Substitutions in a minibinder against antibiotic biosynthesis monooxygenase

The target is antibiotic biosynthesis monooxygenase from Cyanophyceae.

Target sequence: MSDSLLTIIARIKAQPGLEARMRQDLLSLLAPTRAESGCITFDLLQDTNDPTVFVLYENWKDQVTLDAHFQQPYVKQVLQAYEETLAEPIAILSLRKIESSRRSQTRE

Starting binder sequence: SDDDDEYSVEEDGVRVWFRNGRIRAIRLPAEGEEVYFLFASVPKSEREAAVERARRVAREFLAALAR

Predicted complex (target, then binder):
């Protein structure tokens, strides 16, 4: 169970025709981001109806670790690439999970 | 240094973050949510236009989530 985890949903829209390049740029973030000690989840998704729209679904230990992520050189490189590939500014929802009391269940 | 430090201003529920003469981020209320926006390199002088773009994108984003 996450206690006070920071959940991020980020919508990233590529310019028409630059979907493949945007996908490559975003994929380059996955392994190094997942290796950061504060990263719990970092998943790349694509809209089933609009191939120019990507979503990053993220869970972070806290704001400090998310802030540290944005300071990584590999992240700054991708942010710089957005000058050429983005159609719109990236929209981000920052959320905290509201937990009810529930029990883990074994799948077997 | 002070020149490299990020700072922000808030007016009417809209907060804009600046760094090195550029807009880095905007936070604004939309439909009962706080929505954050990351910008790719928008000059500080284009603040009003950036906020209007963010409002439009927020409406589209939240509408898509509500479907």
């Amino acid at each position: 169970m996450s206690d006070s985890l920071l959940t991020i949903i980020a919508r990233i829209k590529a310019q028409p025709g630059l979907e493949a390049r945007m996908r490559q740029d975003l994929l380059s973030l996955l392994a190094p981001t997942r290796a950061e000690s504060g990263c719990i989840t970092f998943d790349l998704l694509q809209d089933t109806n609009d191939p120019t729209v990507f979503v990053l679904y993220e869970n972070w230990k806290d704001q400090v670790t998310l802030d540290a992520h944005f300071q990584q050189p590999y992240v700054k490189q991708v942010l710089q690439a957005y000058e050429e590939t983005l159609a719109e500014p990236i929209a981000i929802l920052s959320l905290r999970k509201i937990e009810s009391s529930r029990r883990s269940q074994t799948r077997e | 240094s002070d020149d490299d430090d990020e700072y922000s201003v808030e007016e009417d529920g809209v907060r804009v973050w600046f760094r090195n003469g550029r807009i880095r981020a905007i936070r604004l209320p939309a439909e009962g949510e706080e929505v954050y926006f990351l910008f790719a390199s928008v000059p500080k002088s284009e603040r009003e236009a950036a906020v209007e773009r963010a409002r439009r994108v927020a409406r589209e984003f939240l509408a898509a989530l509500a479907r």

All structures, and all judgments of whether a substitution strengthens, weakens or maintains binding, are computed rather than measured.

Problem: Is the F39→Y candidate predicted to bind worse than its parent, the starting design?

Solution: No, it is predicted to bind better. Both rings, on binder strand 4, rest against target P89. Tyrosine adds a polar hydroxyl, but the unchanged contact does not explain the gain. This candidate becomes the parent, the best design so far.

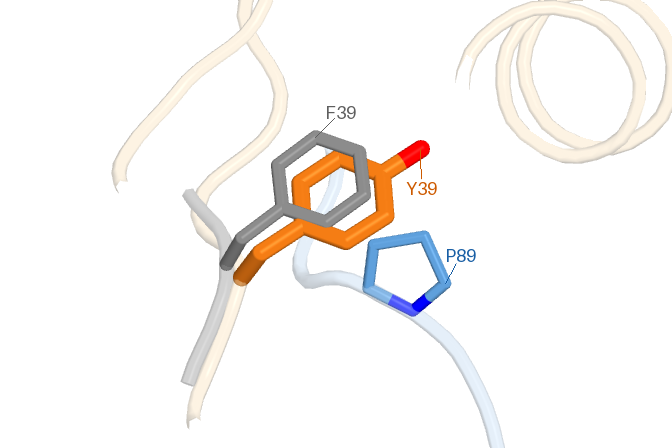
Binder F39→Y beside target P89, with the old side chain gray, the new one orange and the target blue. These views use one predicted model apiece and draw its polar contacts as dashes; a bond that most other predictions lack is treated as absent in the text.

Problem: Say whether F61→I raises predicted binding.

Solution: It doesn't; predicted binding falls sharply. From binder helix 1, F61 reaches target I9, R11, A91 and L93, whereas the isoleucine candidate cannot be placed reliably. A smaller, branched side chain probably cannot span this largely nonpolar patch. F61 stays.

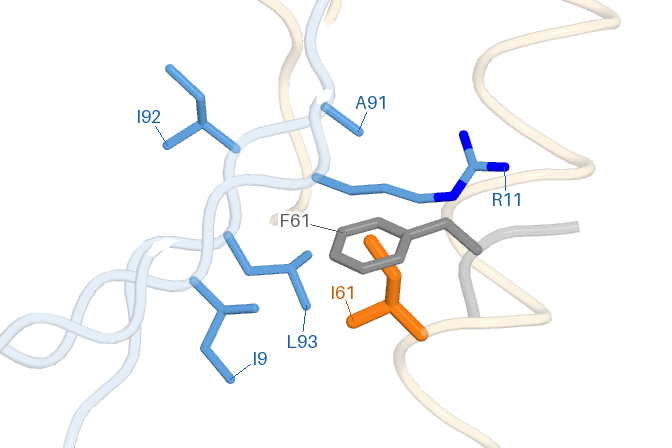
Binder F61→I with target I9, R11, A91, I92 and L93.

Problem: Would you expect Y36→L to destabilise the complex?

Solution: Yes, the modelled complex is greatly destabilised. Binder Y36, on strand 4, shares a backbone hydrogen bond with target I92, and the candidate has no dependable binding mode. Leucine has the same backbone groups, so that bond does not explain the loss in this parent. The substitution is set aside.

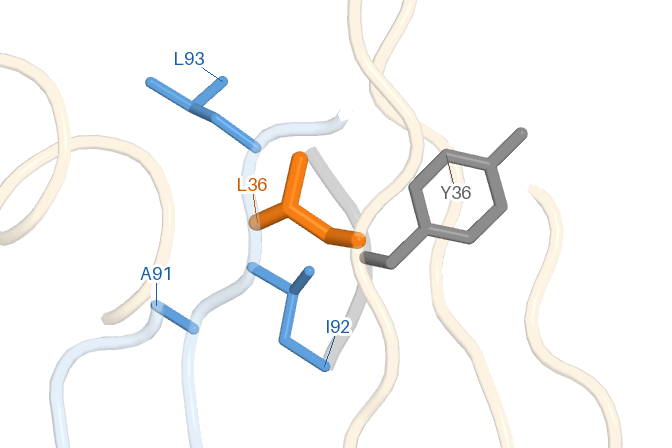
Binder Y36→L, overlaid on the parent's pose, with target A91, I92 and L93.

Problem: Should Y36→A go into the affinity-maturation round?

Solution: No; it is predicted to undermine binding severely. No convincing complex forms, although alanine could also make the backbone bond to target I92. A methyl group may be too small to support the binder strand here. The parent stands.

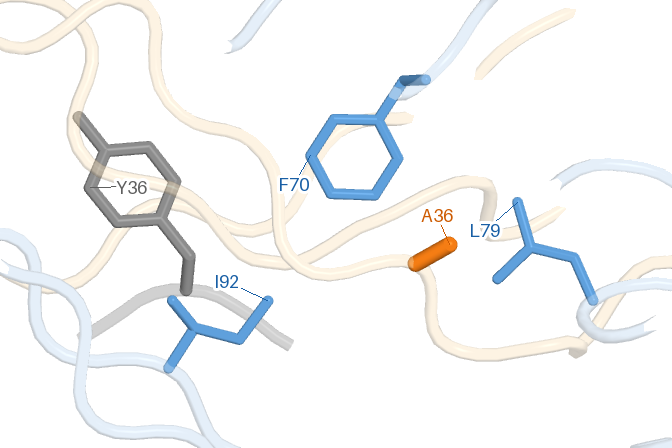
Binder Y36→A, overlaid on the parent's pose, with target F70, L79 and I92.

Problem: Estimate whether L38→E improves, impairs or maintains binding.

Solution: It is expected to impair binding greatly. Binder L38, on strand 4, pairs its backbone with target I90 and lies against target I92. With glutamate the placement becomes uncertain, plausibly because burying a charge against nonpolar residues is costly. L38 is kept.

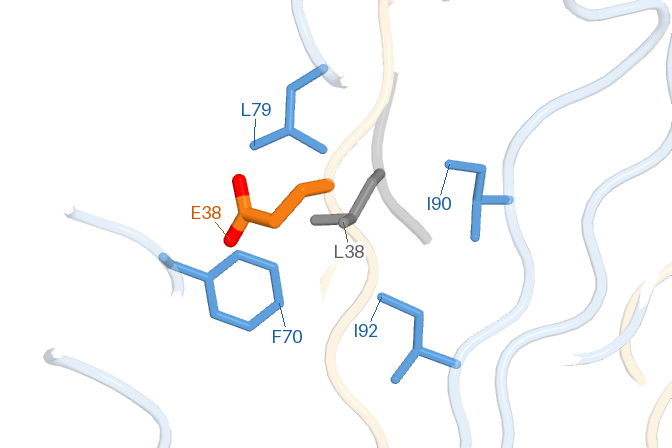
Binder L38→E with target F70, L79, I90 and I92.

Problem: Is binding preserved in the F37→L candidate?

Solution: Predicted binding is preserved and much improved. On binder strand 4, phenylalanine touches target P89 and A91. Leucine keeps the A91 contact, while binder V57 gains one with P89. A smaller hydrophobic side chain may let the binder's strand and helix settle more comfortably on the target. This candidate is the new parent.

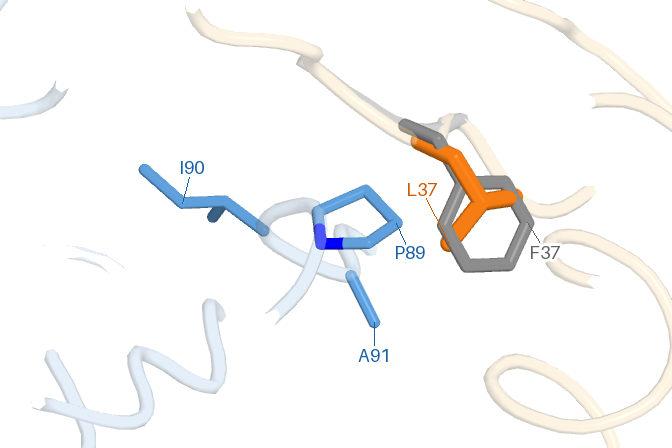
Binder F37→L with target P89, I90 and A91.

Problem: Is the L37→E candidate worse at binding than the parent?

Solution: Yes, it is predicted to be far worse. Binder L37 sits against target A91, but the glutamate candidate finds no reliable fit. Alanine's methyl group offers a carboxylate no polar partner, which may account for the loss. L37 stays.

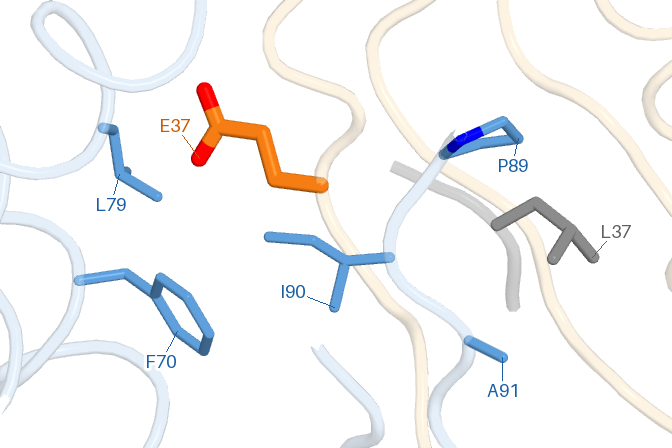
Binder L37→E, overlaid on the parent's pose, with target F70, L79, P89, I90 and A91.

Problem: Say whether L37→I together with V57→Y raises binding.

Solution: It doesn't; computed binding drops steeply. Binder L37 meets target A91, and V57 on binder helix 1 meets target E88 and P89. The candidate has no trustworthy placement. Altered branching or tyrosine's bulk could disturb the fit, but neither substitution can be blamed alone. Both are dropped.

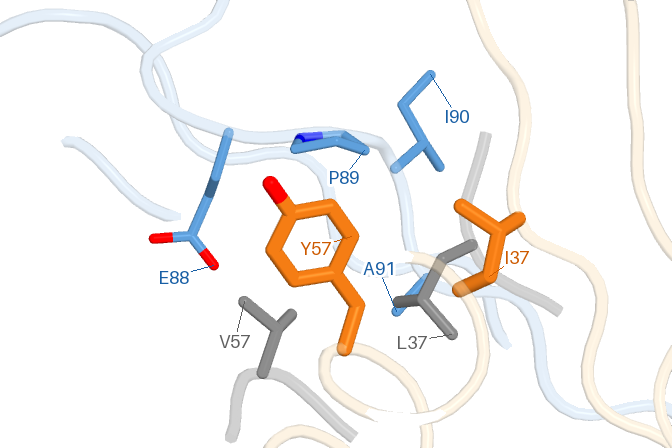
Binder L37→I and V57→Y with target E88, P89, I90 and A91.

Problem: Would you expect A40→I to destabilise the complex?

Solution: Yes, strong destabilisation is predicted. A40, in a binder loop, nestles against Y82 and E83 on a target helix. Isoleucine contacts target P89 instead, suggesting that it is too bulky for alanine's place. The parent keeps A40.

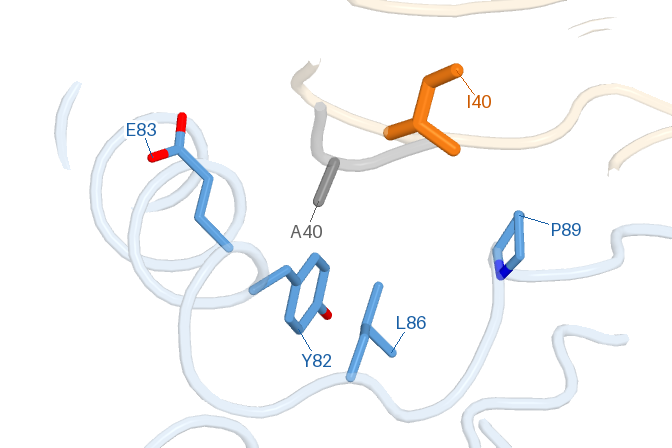
Binder A40→I with target Y82, E83, L86 and P89.

Problem: Should E33→I with E34→M go forward for affinity maturation?

Solution: No; the pair is predicted to weaken binding greatly. On binder strand 4, E33 rests on target L93, while E34 grazes target I92 and L93. Both replacements merely brush L93, so the added hydrophobicity brings no closer packing. Their separate effects are unknown, and neither is kept.

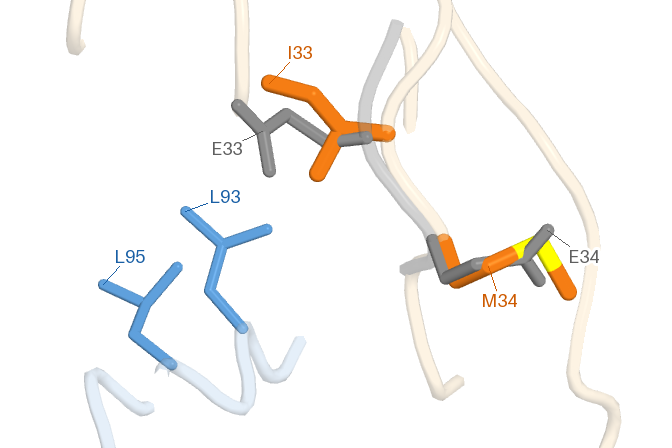
Binder E33→I and E34→M with target L93 and L95.

Problem: Estimate whether E33→I with V35→F improves, impairs or maintains binding.

Solution: Modelled binding is severely impaired. In the parent, E33 contacts target L93 and V35, also on strand 4, only skims target I92. The candidate's position is unresolved. Both unfavorable pairs include E33→I, which casts suspicion on it without isolating it. The parent is unchanged.

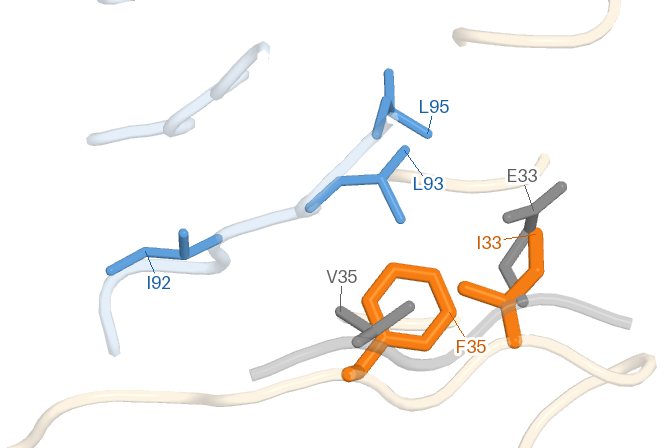
Binder E33→I and V35→F with target I92, L93 and L95.

Problem: Is binding preserved in the L65→Y candidate?

Solution: No, predicted binding is much reduced. L65, on binder helix 1, has only glancing contact with target I9 and L93, yet tyrosine leaves no well-defined complex. Such light contacts do not explain so large an effect. L65 remains.

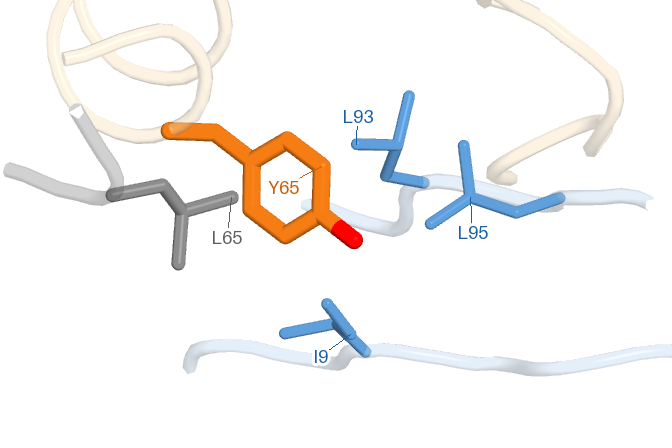
Binder L65→Y, overlaid on the parent's pose, with target I9, L93 and L95.

Problem: Does the A40→G candidate bind worse than the parent?

Solution: Yes, far worse in the prediction. Alanine's packing against target Y82 and E83 gives way to faint contact with target E83 and L86, and binder E33 loses target L93. Glycine removes the methyl group and may loosen the loop. Together with the isoleucine result, this suggests a need for a small side chain. A40 stays.

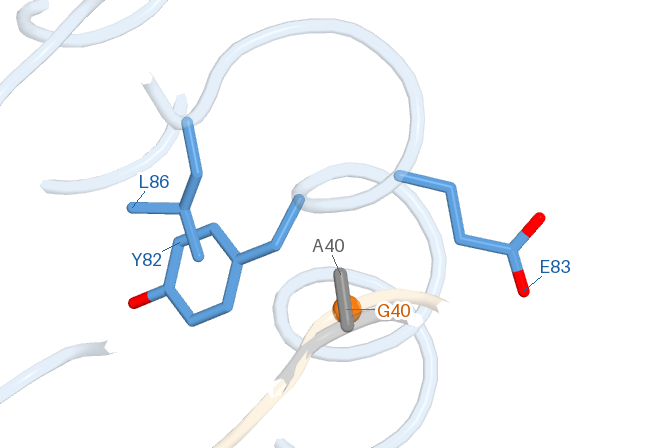
Binder A40→G with target Y82, E83 and L86.

Problem: Say whether F61→V raises binding.

Solution: It doesn't; it greatly lowers predicted binding. In this parent, F61 covers target I9, R11, A91, I92 and L93, and valine yields no credible arrangement. Like isoleucine, it probably lacks the ring's reach and broad face. F61 is retained.

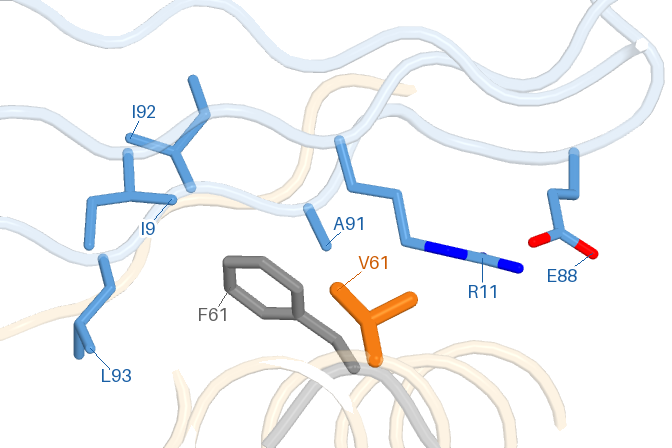
Binder F61→V, overlaid on the parent's pose, with target I9, R11, E88, A91, I92 and L93.

Problem: Would you expect Y36→L with R53→Q to destabilise the complex?

Solution: No, the complex is predicted to be stabilised. Binder L36 keeps the backbone hydrogen bond to target I92 and adds packing against that residue. On binder helix 1, R53 hydrogen-bonds to the backbone of target A87 and touches target E88 and P89; glutamine retains only P89. Binder L37 also gains contact with P89.

Y36→L alone was very unfavorable in a parent carrying F37, so its effect seems to depend on its surroundings, perhaps L37, Q53 or both. Neither substitution earns sole credit. Both pass into the new parent.

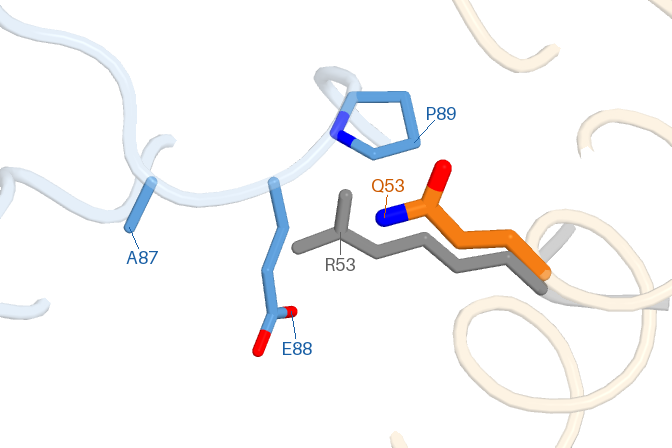
Binder R53→Q with target A87, E88 and P89.

Problem: Should E33→R with A64→S go into the affinity-maturation round?

Solution: No; the pair is expected to weaken binding. Binder position 33 lies against target L93 as either glutamate or arginine, and position 64, on binder helix 1, has no consistent target contact before or after. The contacts leave the decline unexplained, though charge reversal or serine's lower helix propensity could contribute. Neither is adopted.

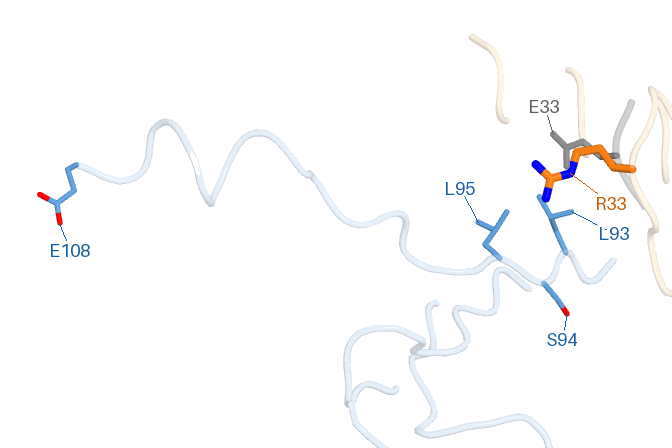
Binder E33→R with target L93, S94, L95 and E108.

Problem: Estimate whether L37→R improves, impairs or maintains binding.

Solution: It is predicted to impair binding heavily. Binder L37 now touches target P89 and A91, and the arginine candidate cannot be positioned with confidence. Both charges fare poorly here, which suggests that this nonpolar surface needs a hydrophobic partner. The parent stands.

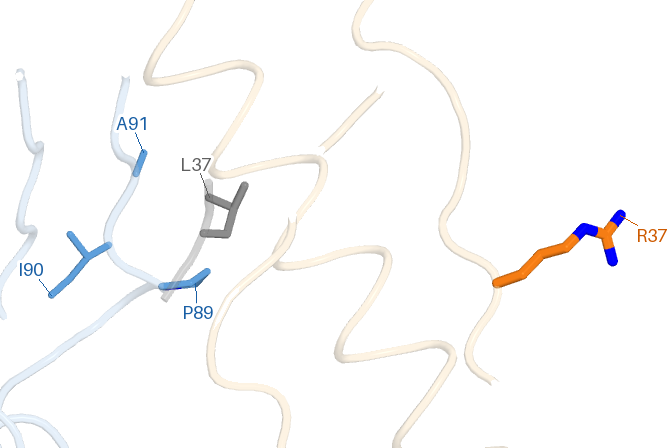
Binder L37→R, overlaid on the parent's pose, with target P89, I90 and A91.

The best design overall carries Y36→L, F37→L, F39→Y and R53→Q. Its interface is modelled with confidence, and it is predicted to bind far better than the start.

Final binder sequence: SDDDDEYSVEEDGVRVWFRNGRIRAIRLPAEGEEVLLLYASVPKSEREAAVEQARRVAREFLAALAR

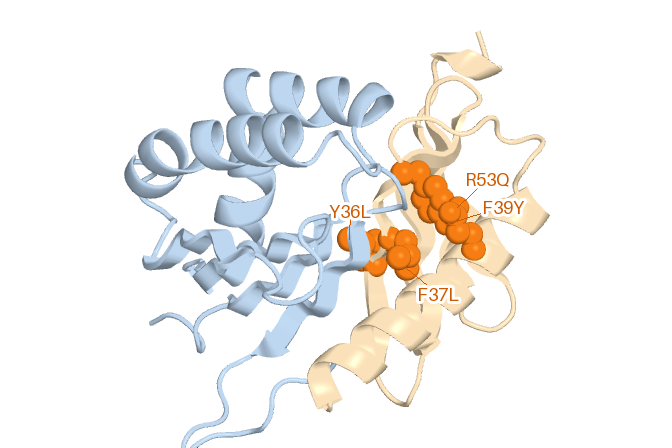
The whole final complex, with the target pale blue, the binder pale orange and side chains that differ from the start as orange spheres.

The predictions favor a binder whose strand 4 pairs with the target's strand, through backbone hydrogen bonds from binder L36 to target I92 and from binder L38 to target I90. On that binder strand they favor leucine at 37 and 38, and tyrosine over phenylalanine at 39, beside target P89. Leucine at 36 is supported only in the company of binder L37 and Q53. From binder helix 1, the large aromatic F61 covers the target patch around I9, A91 and L93, while Q53 and V57 rest on target P89. In the binder loop, alanine at 40 suits target Y82 and E83.

The predictions disfavor either charge at binder position 37, glutamate at 38, alanine at 36, smaller branched residues at 61, glycine or isoleucine at 40, and tyrosine at 65. They also lean toward keeping binder E33 and V57, although those positions change only in paired substitutions.